# Side-chain swaps in a minibinder against an Ahrensia phasin

The target is a phasin domain-containing protein from Ahrensia.

Target sequence: MAAKKDTFEFPEGVDPAQYLEKLKAMANDGLSKAKENYEQAQIVFEEAKKEAEANLSTAQGHSSKISLATIDAMRSNTEATLTHMEKLSGVKSISEFMELQTSFLSSQTQMAMDNAKSMQALYQDAVNDAGAPAKKAAEKAMGAFKPK

Starting binder: LFLYALNNLVVTVAYAYFFKEMFLSFSKEERKEIIKAQKKTLKKNKKELKDFEDELDDDGDDDDNKIAKEFVKVQLDQLSFYEDMLDSLEELEN

Modelled complex:
């Protein structure tokens, strides 16, 4: 997965532009492999999504919403990263590289915070609703027709 | 949430490999600039995540915060992975 060979020094004296093009070609090959891994991961994600949707048909909708939101977060994260890697393939200067890197890292951080906030809200909704239906069902089952 | 962490790890490793290939395409002076700038960005992003985590403690109960904190932890681990990568590359540059 992680290749360690690039921790060794690269040849000096090679035309930097030609060398950069060769490394971009190698990076595009790595991007291709990452896309293949993503396609396999999509199969796993789709299977997990189908299982969550089946559970929704037999359980409260909150559990399915949480599962679907998690799947969406994983998909969005993967797509954003692959898109960023494609943008880096077209980079022509160190300034462009650093700008894209800074923007990507900040965007990933924001995405993580947005996902956490969304998941917190979904779990809070599920806890509030799950408690109420379970309480009402238990009261009905125990014949708790109290004046409340 | 395990699947989210696993997905993040796979993507992070693939991206790290790609980053190292691009990083090594720059001159030694340029590589030092990249390391410095990226460390600054990572430090800023980690601070933002930690401030966000503190806000979660104020806004929710413990159960709600545990789930959100797990998403934050995954992202903090990713940033720490990048920091370790940059430290290794910096050691090579020195």
């Amino acid at each position: 997965m992680a290749a360690k060979k690039d921790t060794f020094e690269f040849p000096e004296g090679v035309d930097p532009a030609q060398y950069l093009e060769k490394l971009k070609a190698m990076a595009n090959d790595g991007l291709s492999k990452a896309k293949e891994n993503y396609e396999q991961a999509q199969i796993v994600f789709e299977e997990a999504k189908k299982e969550a949707e089946a559970n929704l048909s037999t359980a409260q909708g909150h559990s399915s919403k949480i599962s679907l939101a998690t799947i969406d977060a994983m998909r969005s994260n993967t797509e954003a990263t692959l898109t960023h890697m494609e943008k880096l393939s077209g980079v022509k200067s160190i300034s462009e590289f650093m700008e894209l890197q800074t923007s990507f890292l900040s965007s990933q951080t924001q995405m993580a915070m947005d996902n956490a906030k969304s998941m917190q809200a979904l779990y809070q909704d599920a806890v509030n609703d799950a408690g109420a239906p379970a309480k009402k069902a238990a009261e009905k089952a125990m014949g708790a027709f109290k004046p409340k | 949430l395990f699947l989210y962490a696993l997905n993040n790890l796979v993507v992070t490793v693939a991206y790290a490999y790609f980053f190292k290939e691009m990083f090594l395409s720059f001159s030694k002076e340029e590589r030092k600039e990249i390391i410095k700038a990226q460390k600054k960005t990572l430090k800023k992003n980690k601070k933002e995540l930690k401030d966000f985590e503190d806000e979660l403690d104020d806004d929710g109960d413990d159960d709600d915060n545990k789930i959100a904190k797990e998403f934050v932890k995954v992202q903090l681990d990713q940033l720490s992975f990048y920091e370790d990568m940059l430290d290794s590359l910096e050691e090579l540059e020195n």

Every structure here is computed, and every change in binding is a prediction about the modelled interface rather than a measurement.

## 1. What does V11T/V13A/L49E do to the starting binder?

The binder's Val11 rests on the target's Thr78 and Thr81, Leu49 meets target Thr109, and Val13 has no lasting partner. The result is a predicted loss. Glu49 hydrogen-bonds to Thr109, but Thr11 only grazes the threonine pair, so looser packing may outweigh the new bond.

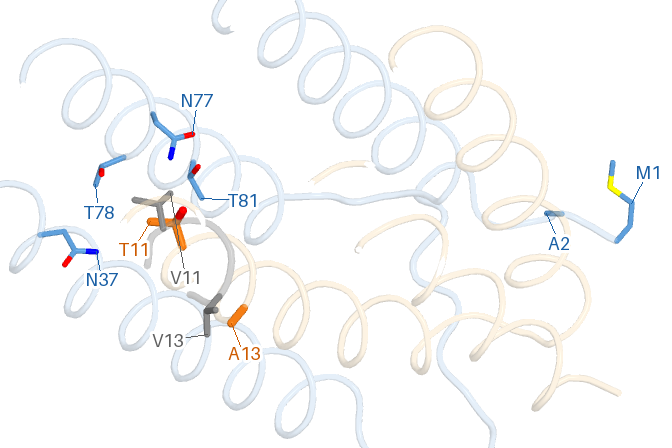
V11T and V13A with target Asn77, Thr78 and Thr81; old side chains are gray, new ones orange and target residues blue. Each close-up shows one of several predicted models, with close polar atoms joined by dashes; the text follows the consensus of the predictions, so the two can differ.

## 2. What happens with Y15A?

The binder's Tyr15 lies against target Thr81, His84, Met85 and Phe104 and hydrogen-bonds to Gln101. Removing its ring gives a predicted gain, and Y15A enters the parent sequence. Ala15 hardly reaches the target, but binder Gln38 trades its bond to target Gln101 for Thr102, and binder Asn45 bonds to Thr109. The bulky ring may have kept the helices from settling.

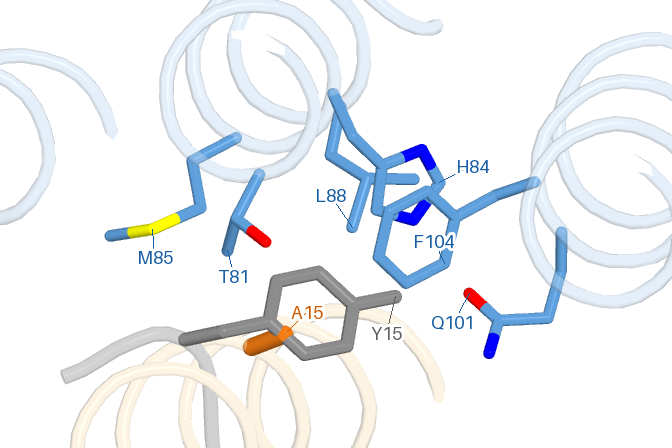
Y15A with target Thr81, His84, Met85, Gln101 and Phe104.

## 3. How does N7S/L24R/Q75Y fare?

Binder Asn7 touches target Met74 and hydrogen-bonds to Thr78, while Gln75 meets target Gln108, Thr109 and Ala112. Leu24 is unengaged. A predicted loss follows. The shorter Ser7 drops the bond, Tyr75 keeps only Ala112, and Arg24 merely brushes target Phe8. Thinner contact at either 7 or 75 could be responsible.

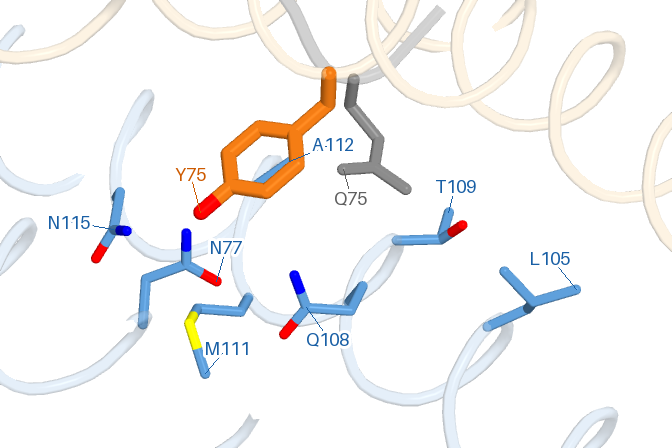
Q75Y with target Gln108, Thr109 and Ala112.

## 4. Does F18M change anything?

Binder Phe18 sits against target Ala27 and Met85. Predicted binding holds level, so the parent sequence stays. Met18 keeps those neighbors and adds target Leu88 and Ser89, suggesting that a flexible hydrophobic chain serves as well as a ring here.

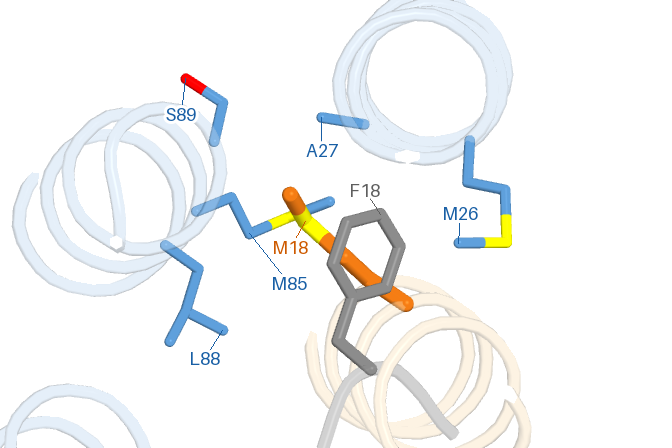
F18M with target Ala27, Met85, Leu88 and Ser89.

## 5. What comes of N7Y/E48D/L56F?

Binder Asn7 engages target Met74 and Thr78. Glu48 skims target Thr109 and Met113, and Leu56 skims Gln120. This trial brings a predicted loss. Tyr7 retains the Thr78 bond, Phe56 reaches Gln120, and Asp48 just brushes Met113. However, binder Leu3, Ala14 and Asn45 lose interactions, so the added rings may disturb the wider fit.

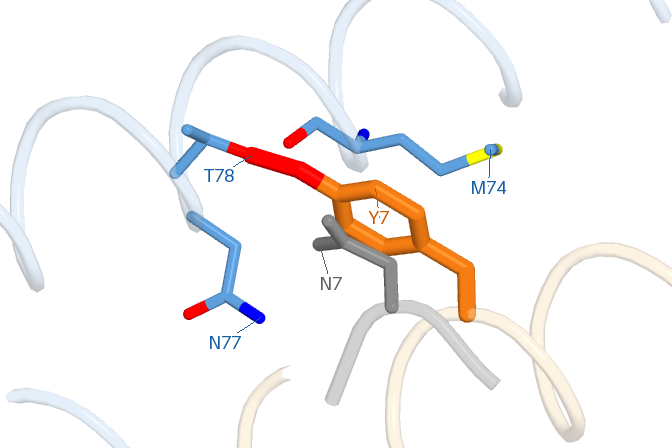
N7Y with target Met74, Asn77 and Thr78.

## 6. How does K46I/D64V/Q75K compare?

Binder Lys46 has no regular partner, Asp64 grazes target Gln120, Tyr123 and Gln124, and Gln75 lies along Gln108, Thr109 and Ala112. There is no clear predicted change, and the swaps are dropped. Val64 nestles against the residues Asp64 grazed, and Lys75 hydrogen-bonds to target Asn77 and Gln108. Contacts lost by binder Ile67 and Phe71 may offset this.

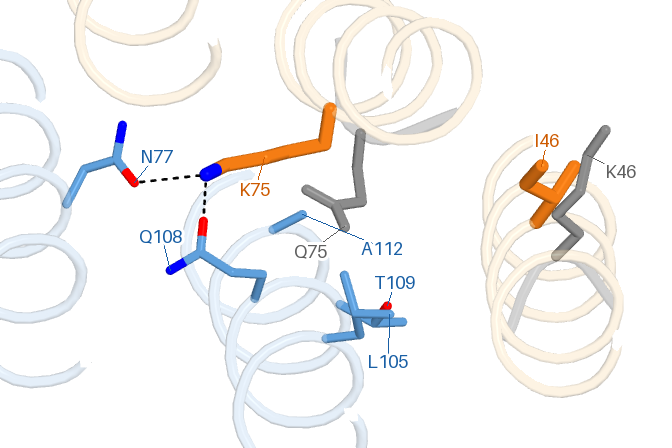
Q75K and K46I with target Asn77, Gln108 and Ala112.

## 7. What is the effect of L24K/D64I/L79F?

Binder Leu24 is free of the target, Asp64 skims target Gln120, Tyr123 and Gln124, and Leu79 skims Leu105 and Thr109. Together the swaps yield a predicted gain and join the parent sequence. Ile64 fits against the same neighbors more closely, Phe79 lies on target Leu105 and Gln108, and Lys24 only brushes target Pro11. Larger hydrophobic groups plausibly fill gaps, though Val64 made similar contacts without a gain and no swap is isolated.

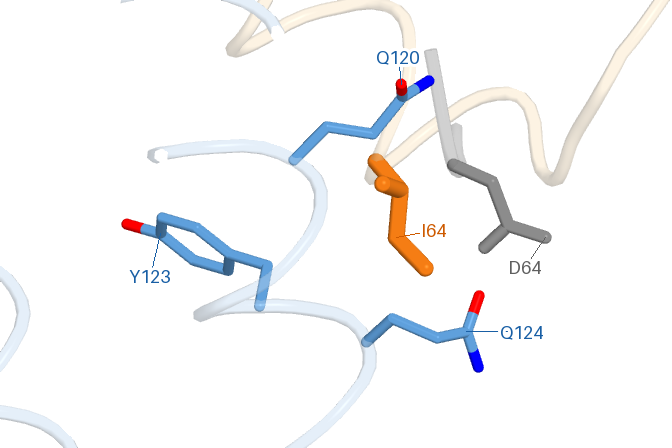
D64I with target Gln120, Tyr123 and Gln124.

## 8. Does E21H matter?

Binder Glu21 has only glancing contact with target Tyr19. The prediction is essentially unchanged, and Glu21 stays. His21 finds no consistent partner, as expected for a peripheral position. New contacts from binder Phe2 to target Phe145 and Lys146 bring no evident benefit.

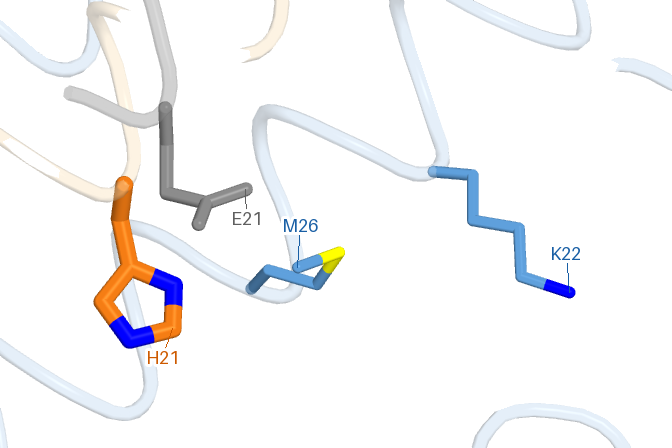
E21H with target Lys22 and Met26.

## 9. Where does Y4F/V11N/A37Q lead?

Binder Tyr4 covers target Ala73 and Met74, Val11 meets Thr78 and Thr81, and Ala37 hardly reaches Met98. Neither a gain nor a loss is predicted, so nothing is kept. Phe4 preserves the ring contacts, Asn11 hydrogen-bonds to target Thr78, and Gln37 leans on Met98 while bonding to Thr102. The contacts do not explain why these additions bring nothing.

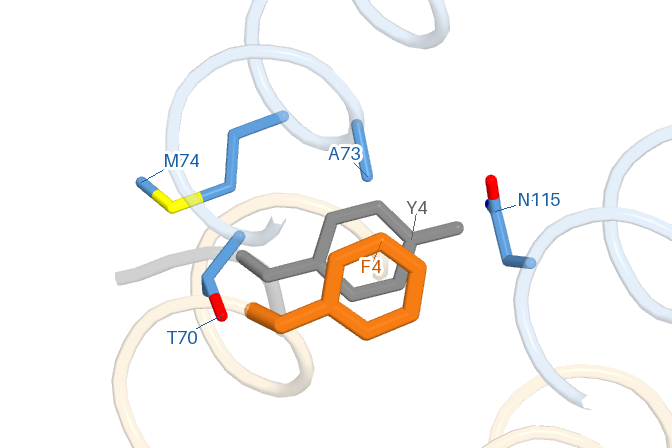
Y4F with target Ala73, Met74 and Asn115.

## 10. What follows from E30K/Q38F/F71Y?

Binder Glu30 touches target Ile94, Gln38 hydrogen-bonds to Gln101, and Phe71 lies against Asn115, Ala116 and Met119. The predicted loss is large. Lys30 still touches Ile94, but Phe38 cannot make the bond and meets target Leu105 instead. Tyr71 leaves Asn115 and bonds to target Thr70. Losing the polar pairing at 38 is a plausible cause, although the charge reversal or added hydroxyl could contribute.

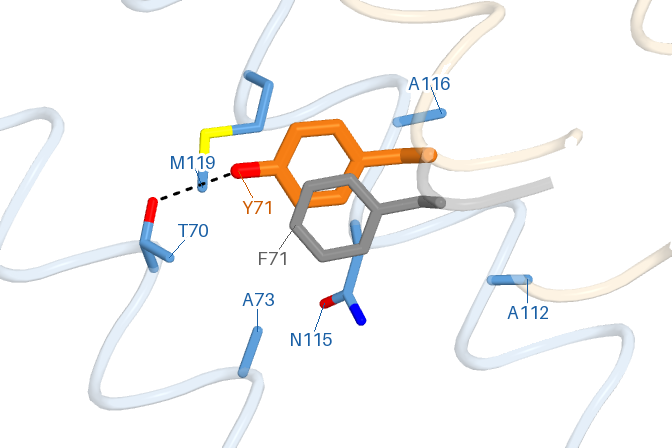
F71Y with target Thr70, Asn115, Ala116 and Met119.

## 11. What does A37Q do alone?

Binder Ala37 sits at the edge of target Met98. Predicted binding stays about where it was, leaving the parent sequence unchanged. Gln37 again reaches Met98 and hydrogen-bonds to target Thr102. The new bond may only repay the cost of taking an amide out of water.

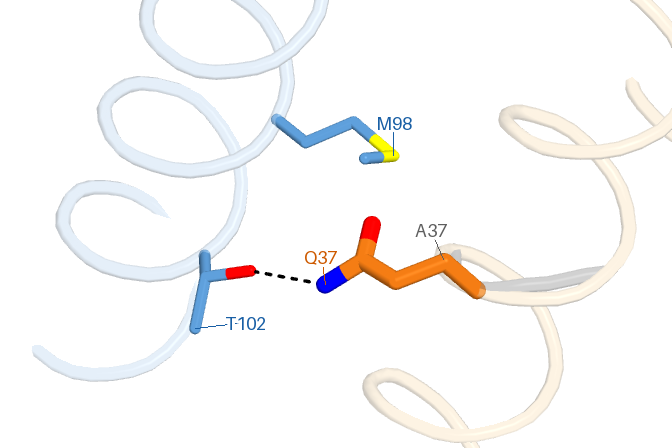
A37Q with target Met98 and Thr102, the old binder overlaid on the new pose.

## 12. How does Y17K/F52W/Y82V turn out?

Binder Tyr17 touches target Met26, Phe52 spans Met113, Ala116 and Lys117, and Tyr82 meets Leu105. The trial is a predicted tie and is not carried forward. Lys17 hydrogen-bonds to target Asn28, Trp52 covers the same patch as Phe52, and Val82 falls out of contact. Position 52 apparently accepts a larger ring, and Tyr82 may be dispensable.

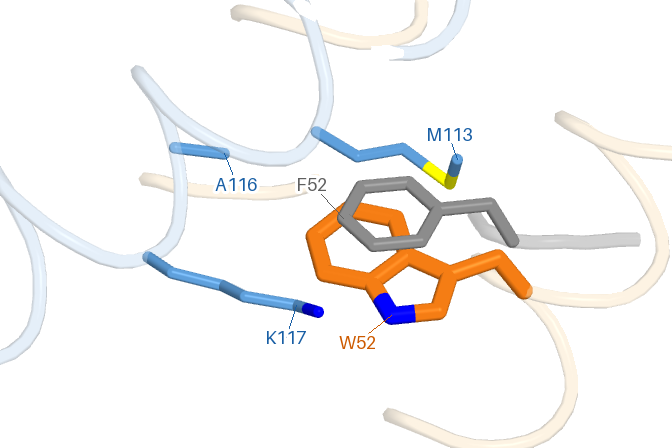
F52W with target Met113, Ala116 and Lys117.

## 13. What about Y4K/L42I/F52K?

Binder Tyr4 rests on target Ala73 and Met74, Leu42 on Leu105, and Phe52 on Met113, Ala116 and Lys117. These swaps produce a predicted loss. Lys4 disengages, Ile42 and Lys52 keep only faint contact, and the binder sits differently, breaking its Asn7 hydrogen bonds. Charged lysines are probably poor substitutes for rings on these largely nonpolar patches.

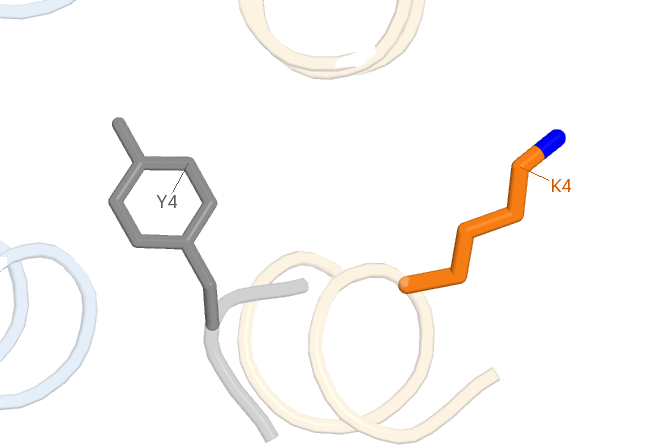
Y4K, with the old binder overlaid on the new pose and no target residue near enough to draw.

## 14. How does the interface respond to F71M?

Binder Phe71 contacts target Asn115, Ala116 and Met119. The predicted effect is negligible, and Phe71 remains. Met71 reaches the same residues, which suggests that hydrophobic bulk matters more here than aromaticity.

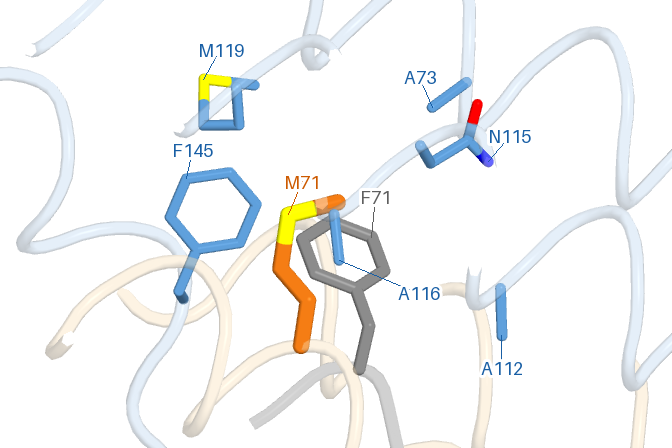
F71M with target Asn115, Ala116 and Met119.

## 15. Does E48V make a difference?

Binder Glu48 now lies against target Thr109 and Met113. No real change is predicted, so the swap is set aside. Val48 keeps both contacts, implying that the glutamate contributes through its carbon chain rather than its charge.

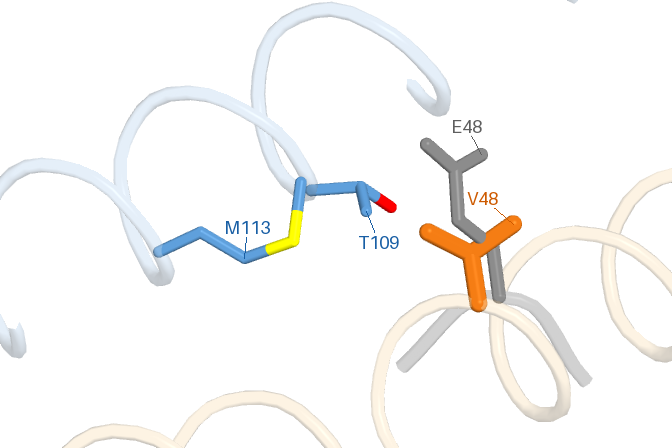
E48V with target Thr109 and Met113.

## 16. What results from L1M/V11N/A37Q?

Binder Leu1 has no lasting partner, Val11 touches target Thr78 and Thr81, and Ala37 grazes Met98. A predicted gain puts these swaps into the parent sequence. Asn11 hydrogen-bonds to Thr78, Gln37 meets Met98 and bonds to target Thr102, and Met1 stays unengaged. Amides suit threonine hydroxyls, yet the same pair gave no gain alongside Y4F, nor did A37Q alone. The contacts leave that difference unexplained.

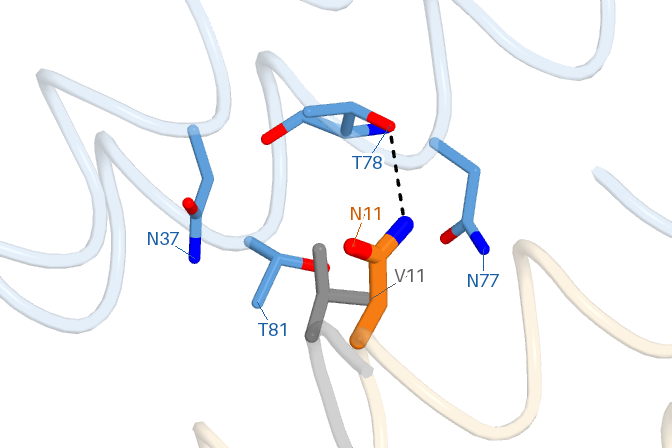
V11N with target Asn77, Thr78 and Thr81.

## 17. How does N7Q/I67D/F71M perform?

Binder Asn7 hydrogen-bonds to target Thr78 and the Met74 backbone. Ile67 meets target Met119 and Tyr123, and Phe71 meets Asn115, Ala116 and Met119. Predicted binding is much the same, and the parent sequence stands. Gln7 loses its bonds and Met71 leaves Ala116, while Asp67 keeps its neighbors and bonds to Tyr123. That may compensate, or the Asn7 bonds may not be essential.

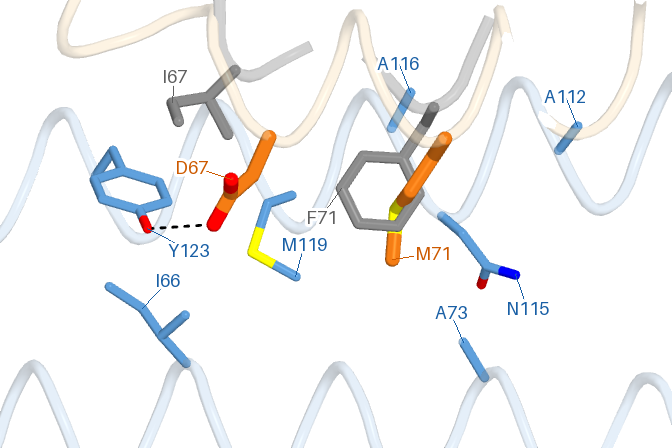
F71M and I67D with target Asn115, Ala116, Met119 and Tyr123.

## Which design comes out best?

The design from trial 16 shows a large predicted gain over the start, with a confidently modelled interface. It carries L1M/V11N/Y15A/L24K/A37Q/D64I/L79F.

Final binder: MFLYALNNLVNTVAAAYFFKEMFKSFSKEERKEIIKQQKKTLKKNKKELKDFEDELDDDGDDDINKIAKEFVKVQLDQFSFYEDMLDSLEELEN

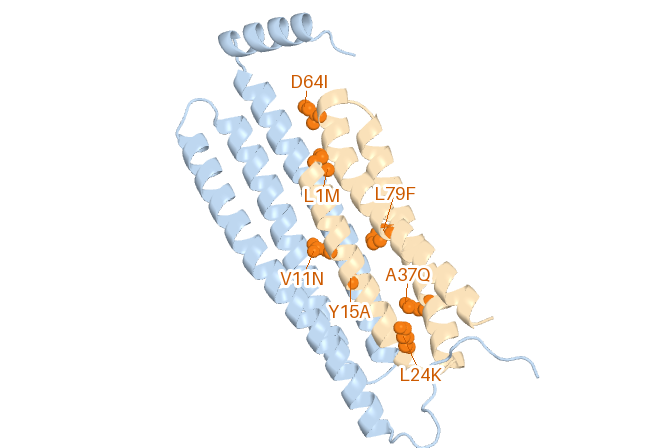
The final complex, with the target pale blue, the binder pale orange and side chains that differ from the start as orange spheres.

## What does this target want from a binder?

The predictions favor hydrophobic cover along the target's helices. Binder Tyr4 covers target Ala73 and Met74, Phe18 meets Met85, and Phe19, Met22, Phe26 and Ile34 gather around Phe97. Binder Leu42 and Phe79 meet target Leu105, while Phe52, Ile64 and Phe71 cover the stretch from Met113 to Gln124. Rings are favored at binder positions 4 and 52, and methionine can replace phenylalanine at 18 or 71.

Between these patches, the best design pairs amides with polar target residues: binder Asn7 and Asn11 with Thr78, Gln37 with Thr102, Gln38 with Gln101, and Asn45 with Thr109. Extra hydrogen bonds do not guarantee a predicted gain, however.

The clearest single lesson is that the predictions prefer small alanine to tyrosine at binder position 15. They disfavor the combinations containing lysine at 4 and 52, serine or tyrosine at 7, or threonine at 11, and above all E30K/Q38F/F71Y, although none of those swaps is tested alone.